A tyrosine on one of the target's strands stood out at this site, offering a ring to lean against and a hydroxyl for hydrogen bonding. The target was a LytTR family transcriptional regulator from Olivibacter, and the binder was a 68-residue minibinder. Every structure and binding effect described here was computed, not measured.

Target sequence: MAEGRINAFGDTSILTKDGKKLPYNKRLENIMLALDPNSFFRANKQFIIAKRAIEGITIWFDNRLLVSLDTETPESLYVSKNRASEFRQWVAS

Starting binder: MNKDFLVIDDEQYEKMEKYAKEAVAEFIEENPDLSPEELKKKAQQYYIMAWGYAFEELIEEEKEENEQ

This is the structural model for those sequences.
């Protein structure tokens, strides 16, 4: 009935620790171009994440990494096998 | 359906929330003639807009900080 209407206006939702989803009218690839890569990482096609939002990293099936954040996400956040080394280096830096 | 997400940290959230709340408070003060219902709708729209501006300012600040 009143489902998709409340979150239809942006290409991207900014997720906050208190569970807000704030619309932002740019695609992730364009957002990432503007962001500082020391502070943010394009984890996969669905997520850009702030380094300081990461609470944990678990080695997952198929050599993917499962990333735990300080906020709830709509889906589990994985970093692919091919990106895992890059991701770990970024987290440590 | 929004399938794409940007996750910000607690410090980033607090800066943007502070700015957005201050902007909404200023909007309310500047518009005493709006009905309560109109004010509520416009303040929510203004909050989202102010949040977007605060986010863009934040990313500019972080870029300058990391150029050192």

Binder residues 4 to 7 formed a strand between two target strands, and two binder helices followed, the second reaching that tyrosine, Y24. Throughout, edited positions belong to the binder.

Step 1 changed L to M at position 6 and D to W at position 9. The leucine had nestled against target I14, F40 and I48, and the aspartate had formed a salt bridge with target R52. Predicted binding worsened sharply. No reliable complex emerged, so contacts could not explain the loss or assign it to either edit.

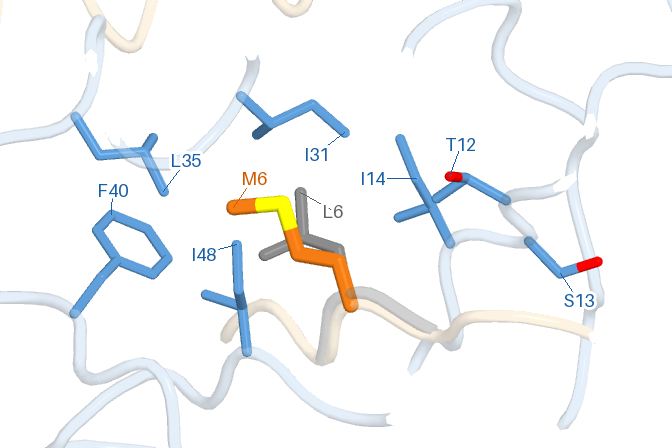
L to M at position 6, old side chain gray and new orange, with target I14, F40 and I48 in blue. Dashes in these pictures mark polar contacts in a single prediction; the discussion ignores those that don't recur across predictions.

Step 2 changed D to S at position 4, which had touched target L28 and paired with the backbone of target S13. Against the incumbent, the best design so far, it likely tied on binding and was set aside. Serine kept both contacts and added target T12, suggesting that the charge was dispensable.

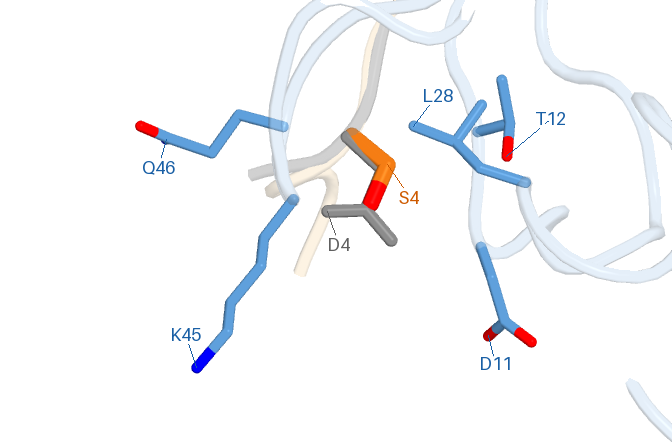
D to S at position 4, near target T12 and L28.

Step 3 changed K to M at position 3, whose backbone had bonded to target Q46, and L to A at position 6, in the hydrophobic cluster. With these edits, binding was likely to be poorer. Methionine only grazed the target, while alanine kept the strand pairing but lost the packing. An unfilled space was a plausible cause, though neither edit was tested alone.

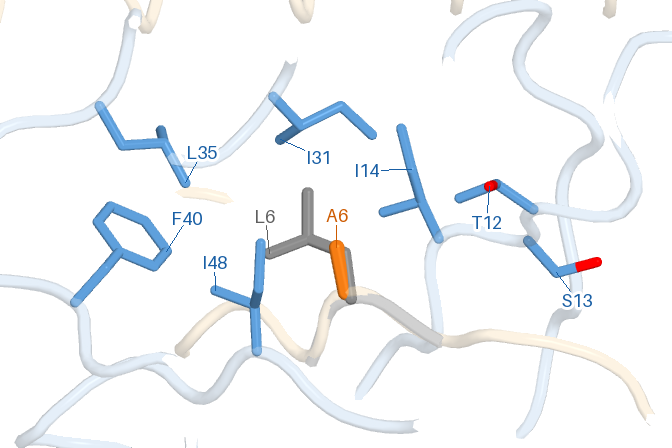
L to A at position 6, near target I14, F40 and I48.

Step 4 changed D to N at position 4, beside target S13 and L28, and Y to D at position 13, which had lain along target T16 to D18 and bonded to D18 and K20. Swapping these in left a stronger predicted binder, the new incumbent. Asparagine gained a hydrogen bond to the backbone of target D11, and aspartate one to that of target K17. Either might have helped.

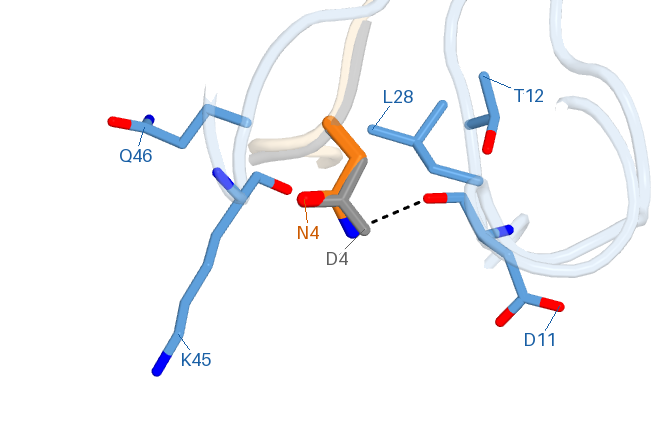
D to N at position 4, near target D11 and L28.

Step 5 changed N to P at position 4 and E to D at position 56, whose side chains had bonded to target D11 and Y24 respectively. Predicted binding held, and the incumbent stayed. The bond to target Y24 survived, as did pairing with target S13, presumably through proline's carbonyl, since proline has no amide hydrogen.

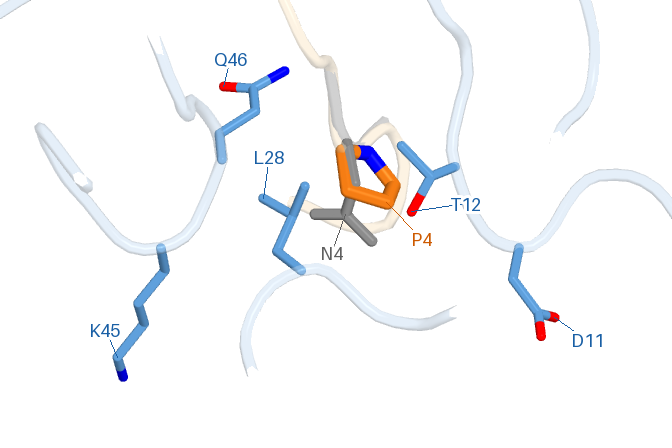
N to P at position 4, near target D11 and L28.

Step 6 changed Y to A at position 47, whose ring had rested on target K20 and L22. Against the incumbent, it likely lost on binding. Alanine made no lasting contact, probably because a methyl group could not reach the surface the ring had covered.

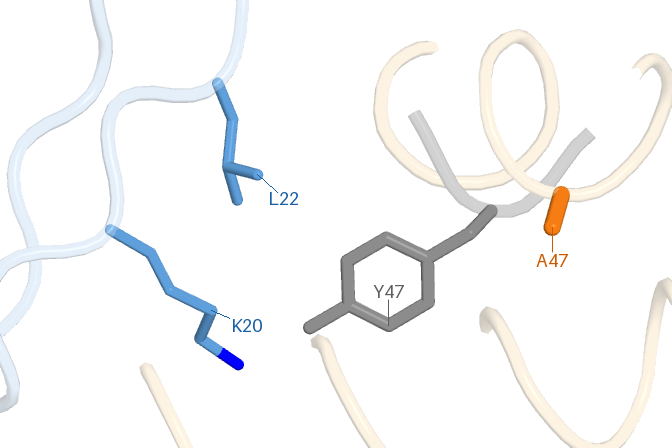
Y to A at position 47, near target K20 and L22.

Step 7 changed E to T at position 56, which had both touched and hydrogen-bonded to target Y24. This variant was predicted to bind more tightly and became the incumbent. Threonine kept both interactions, so the contacts did not explain the gain. Shortening alone seemed insufficient, since the step with aspartate here had only tied.

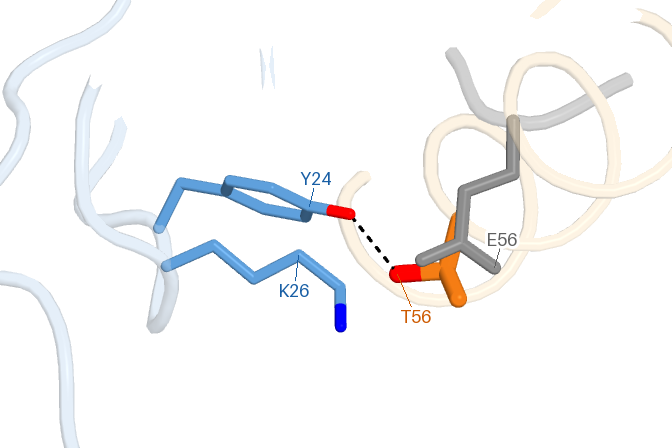
E to T at position 56, near target Y24 and K26.

Step 8 changed F to Y at position 5, I to G at position 59 and E to Q at position 62. The phenylalanine had sat among target S13, L15, F47 and P74, the isoleucine had met target Y24 and A34, and the glutamate had skimmed target A34 to D36. With all three made, binding was likely to be far poorer. Tyrosine kept the ring's contacts and glutamine reached target D36, but glycine made only faint contact. Glycine lacks a side chain and tends to destabilize helices, which made it a suspect.

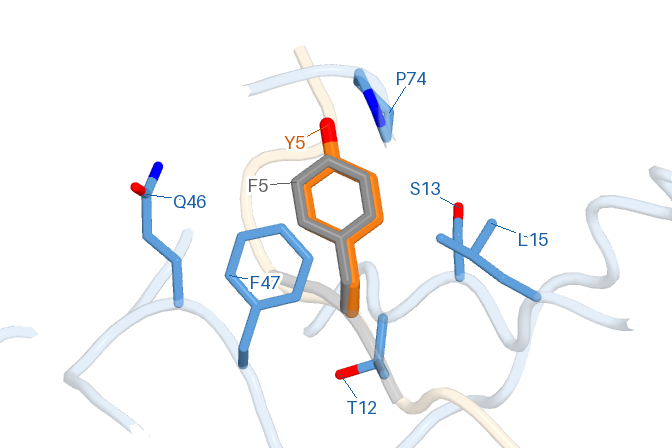
F to Y at position 5, near target L15, F47 and P74.

Step 9 changed L to D at position 6, amid target I14, F40 and I48, and K to L at position 63, against target A34. The swaps left a much weaker predicted binder, with no dependable placement on the target. Burying a carboxylate among nonpolar groups is costly and was the likelier cause, although the edits were not separated.

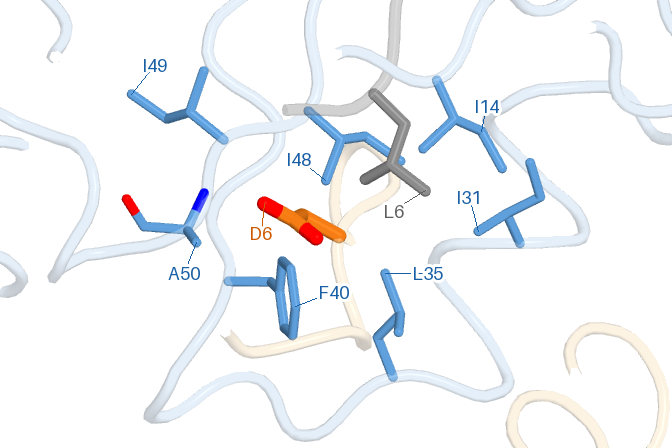
L to D at position 6, laid onto the earlier design's pose, near target I14, F40 and I48.

Step 10 changed only L to V at position 6, in that same cluster. Predicted binding worsened. Valine kept the strand pairing and target I48, but exchanged target I14 and F40 for I31. Leucine's length and shape probably filled the space better.

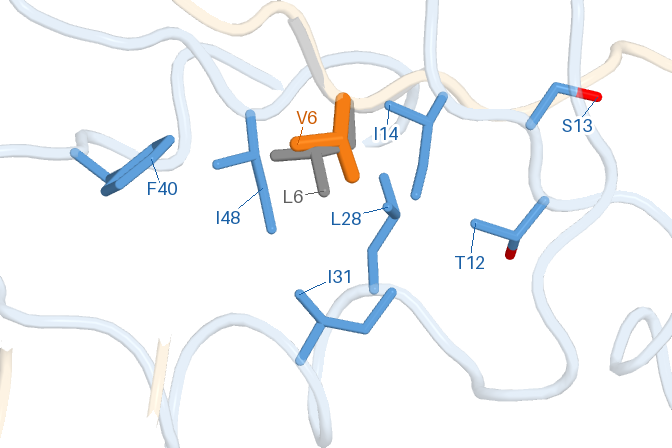
L to V at position 6, near target I14, I31, F40 and I48.

Step 11 changed only E to Q at position 62, on the fringe of target A34, L35 and D36. It likely tied with the incumbent on binding and was not kept. Glutamine was equally peripheral, so the charge apparently mattered little.

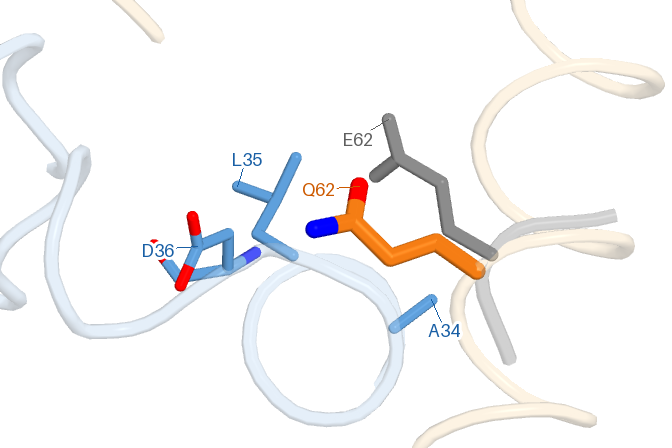
E to Q at position 62, near target A34, L35 and D36.

Step 12 changed Q to N at position 12, Y to N at position 47 and W to Y at position 51. The glutamine had touched target F40, the tyrosine target K20 and L22, and the tryptophan target I14 and L22. The variant was predicted to bind far more loosely. It could not be placed reliably. Shrinking both aromatics over target L22 might have been responsible, but no contacts were available to confirm it.

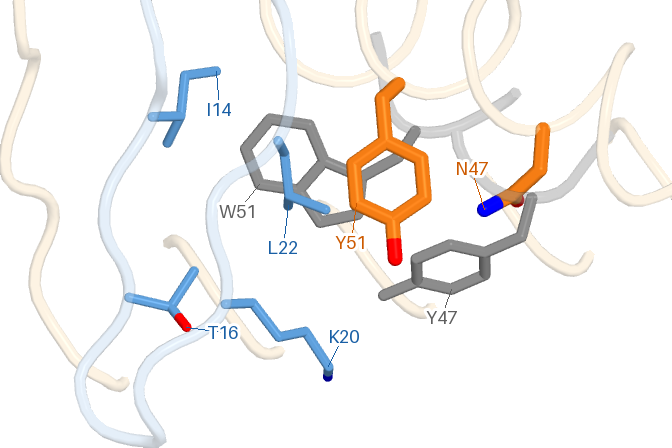
W to Y at position 51 and Y to N at position 47, near target I14, K20 and L22.

Step 13 changed only F to Y at position 5, among target S13, L15, F47 and P74. With this edit, binding was likely to be comparable, and the incumbent stayed. The ring kept every partner. Two edits from step 8 had now proved neutral singly, pointing to glycine 59 for that loss, unless the combination itself mattered.

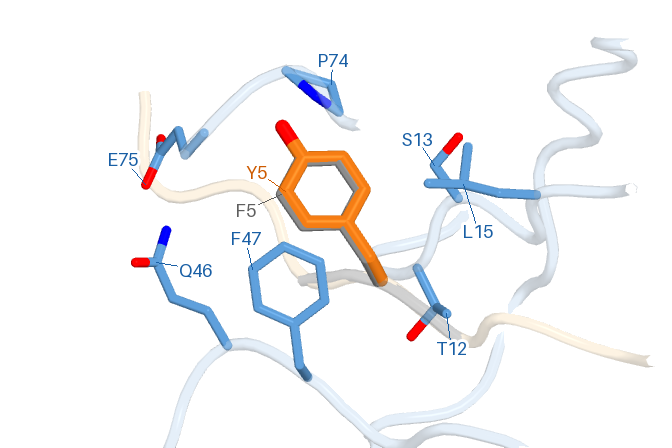
F to Y at position 5, near target S13, L15, F47 and P74.

Step 14 changed V to Y at position 7, which had fitted against target L15, I49 and L69, and F to I at position 55, which had leaned on target I14 and Y24. Swapping these in left a far weaker predicted binder, without a trustworthy complex. Tyrosine might have crowded the strand, or beta-branched isoleucine might have suited the helix poorly.

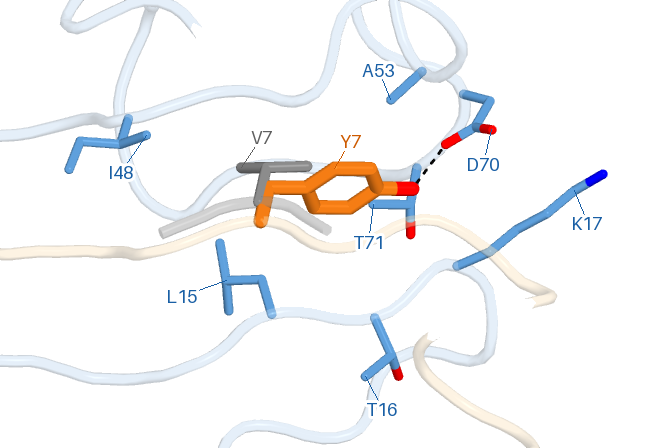
V to Y at position 7, near target L15, I48 and A53.

Step 15 changed K to R at position 3, D to E at position 9 and D to A at position 10. In order, the old residues had brushed target Q46, touched target R52 and formed a salt bridge with target K17. Predicted binding improved, and all three were carried forward. The arginine's backbone bonded to target Q46, glutamate stayed against target R52, and alanine gave up the salt bridge. That bridge seemed expendable, but no single edit could be credited.

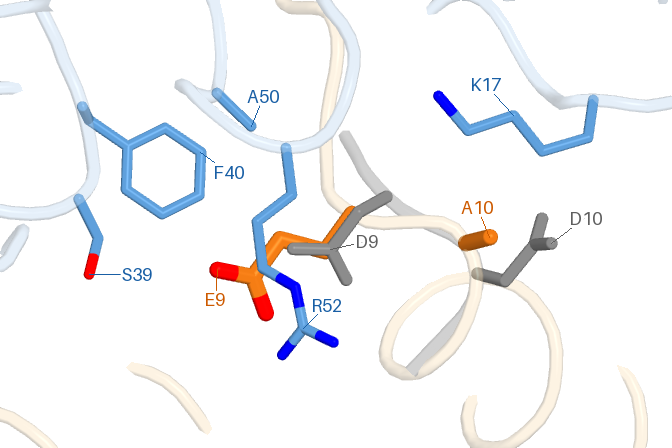
D to E at position 9 and D to A at position 10, near target K17 and R52.

Step 16 changed N to S at position 2, which had bonded to target F9 and S13 and touched T12, and F to L at position 55, against target I14 and Y24. The pair likely won on binding and replaced the incumbent. Serine bonded to the backbone of target D11 instead of F9, and leucine kept the ring's partners. Binder Y47 regained target K20, W51 regained target T16, and L6 exchanged target I14 and F40 for I31. Repacking might have helped, though the edits' shares were unknown.

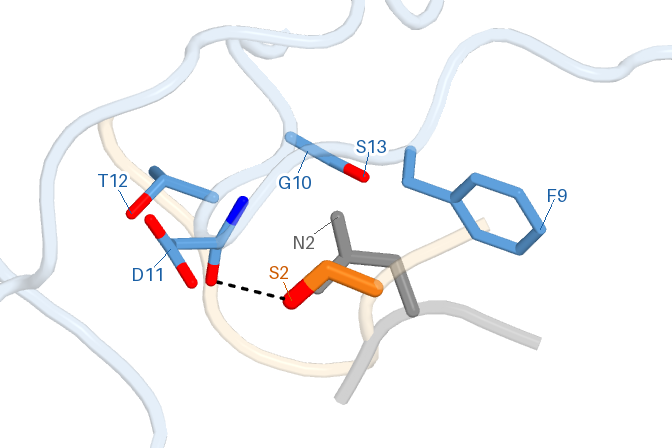
N to S at position 2, near target F9, D11, T12 and S13.

That design was the best overall, carrying the edits of steps 4, 7, 15 and 16. Its interface was modelled confidently, and its predicted binding was far better than at the start.

Final binder: MSRNFLVIEAEQDEKMEKYAKEAVAEFIEENPDLSPEELKKKAQQYYIMAWGYALTELIEEEKEENEQ

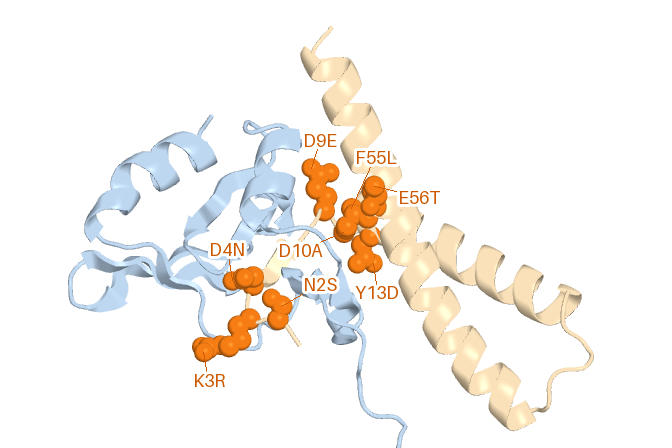
The final complex, target pale blue and binder pale orange, with side chains that differ from the start as orange spheres.

The predictions favored a binder strand paired with target S13 and L15 on one side and Q46, I48 and A50 on the other, bearing F or Y at position 5, leucine at 6 and valine at 7. On the second helix they favored aromatic Y47 and W51 over target L22, leucine at 55 and threonine at 56 against target Y24, and isoleucine at 59. Support for positions 7, 51, 55 and 59 came only from combined edits. Positions 4 and 62 were tolerant, and the salt bridge from position 10 was optional. The predictions argued against shortening L6 or removing the ring at 47 and, less directly, against a charge at 6, bulk at 7 or glycine at 59.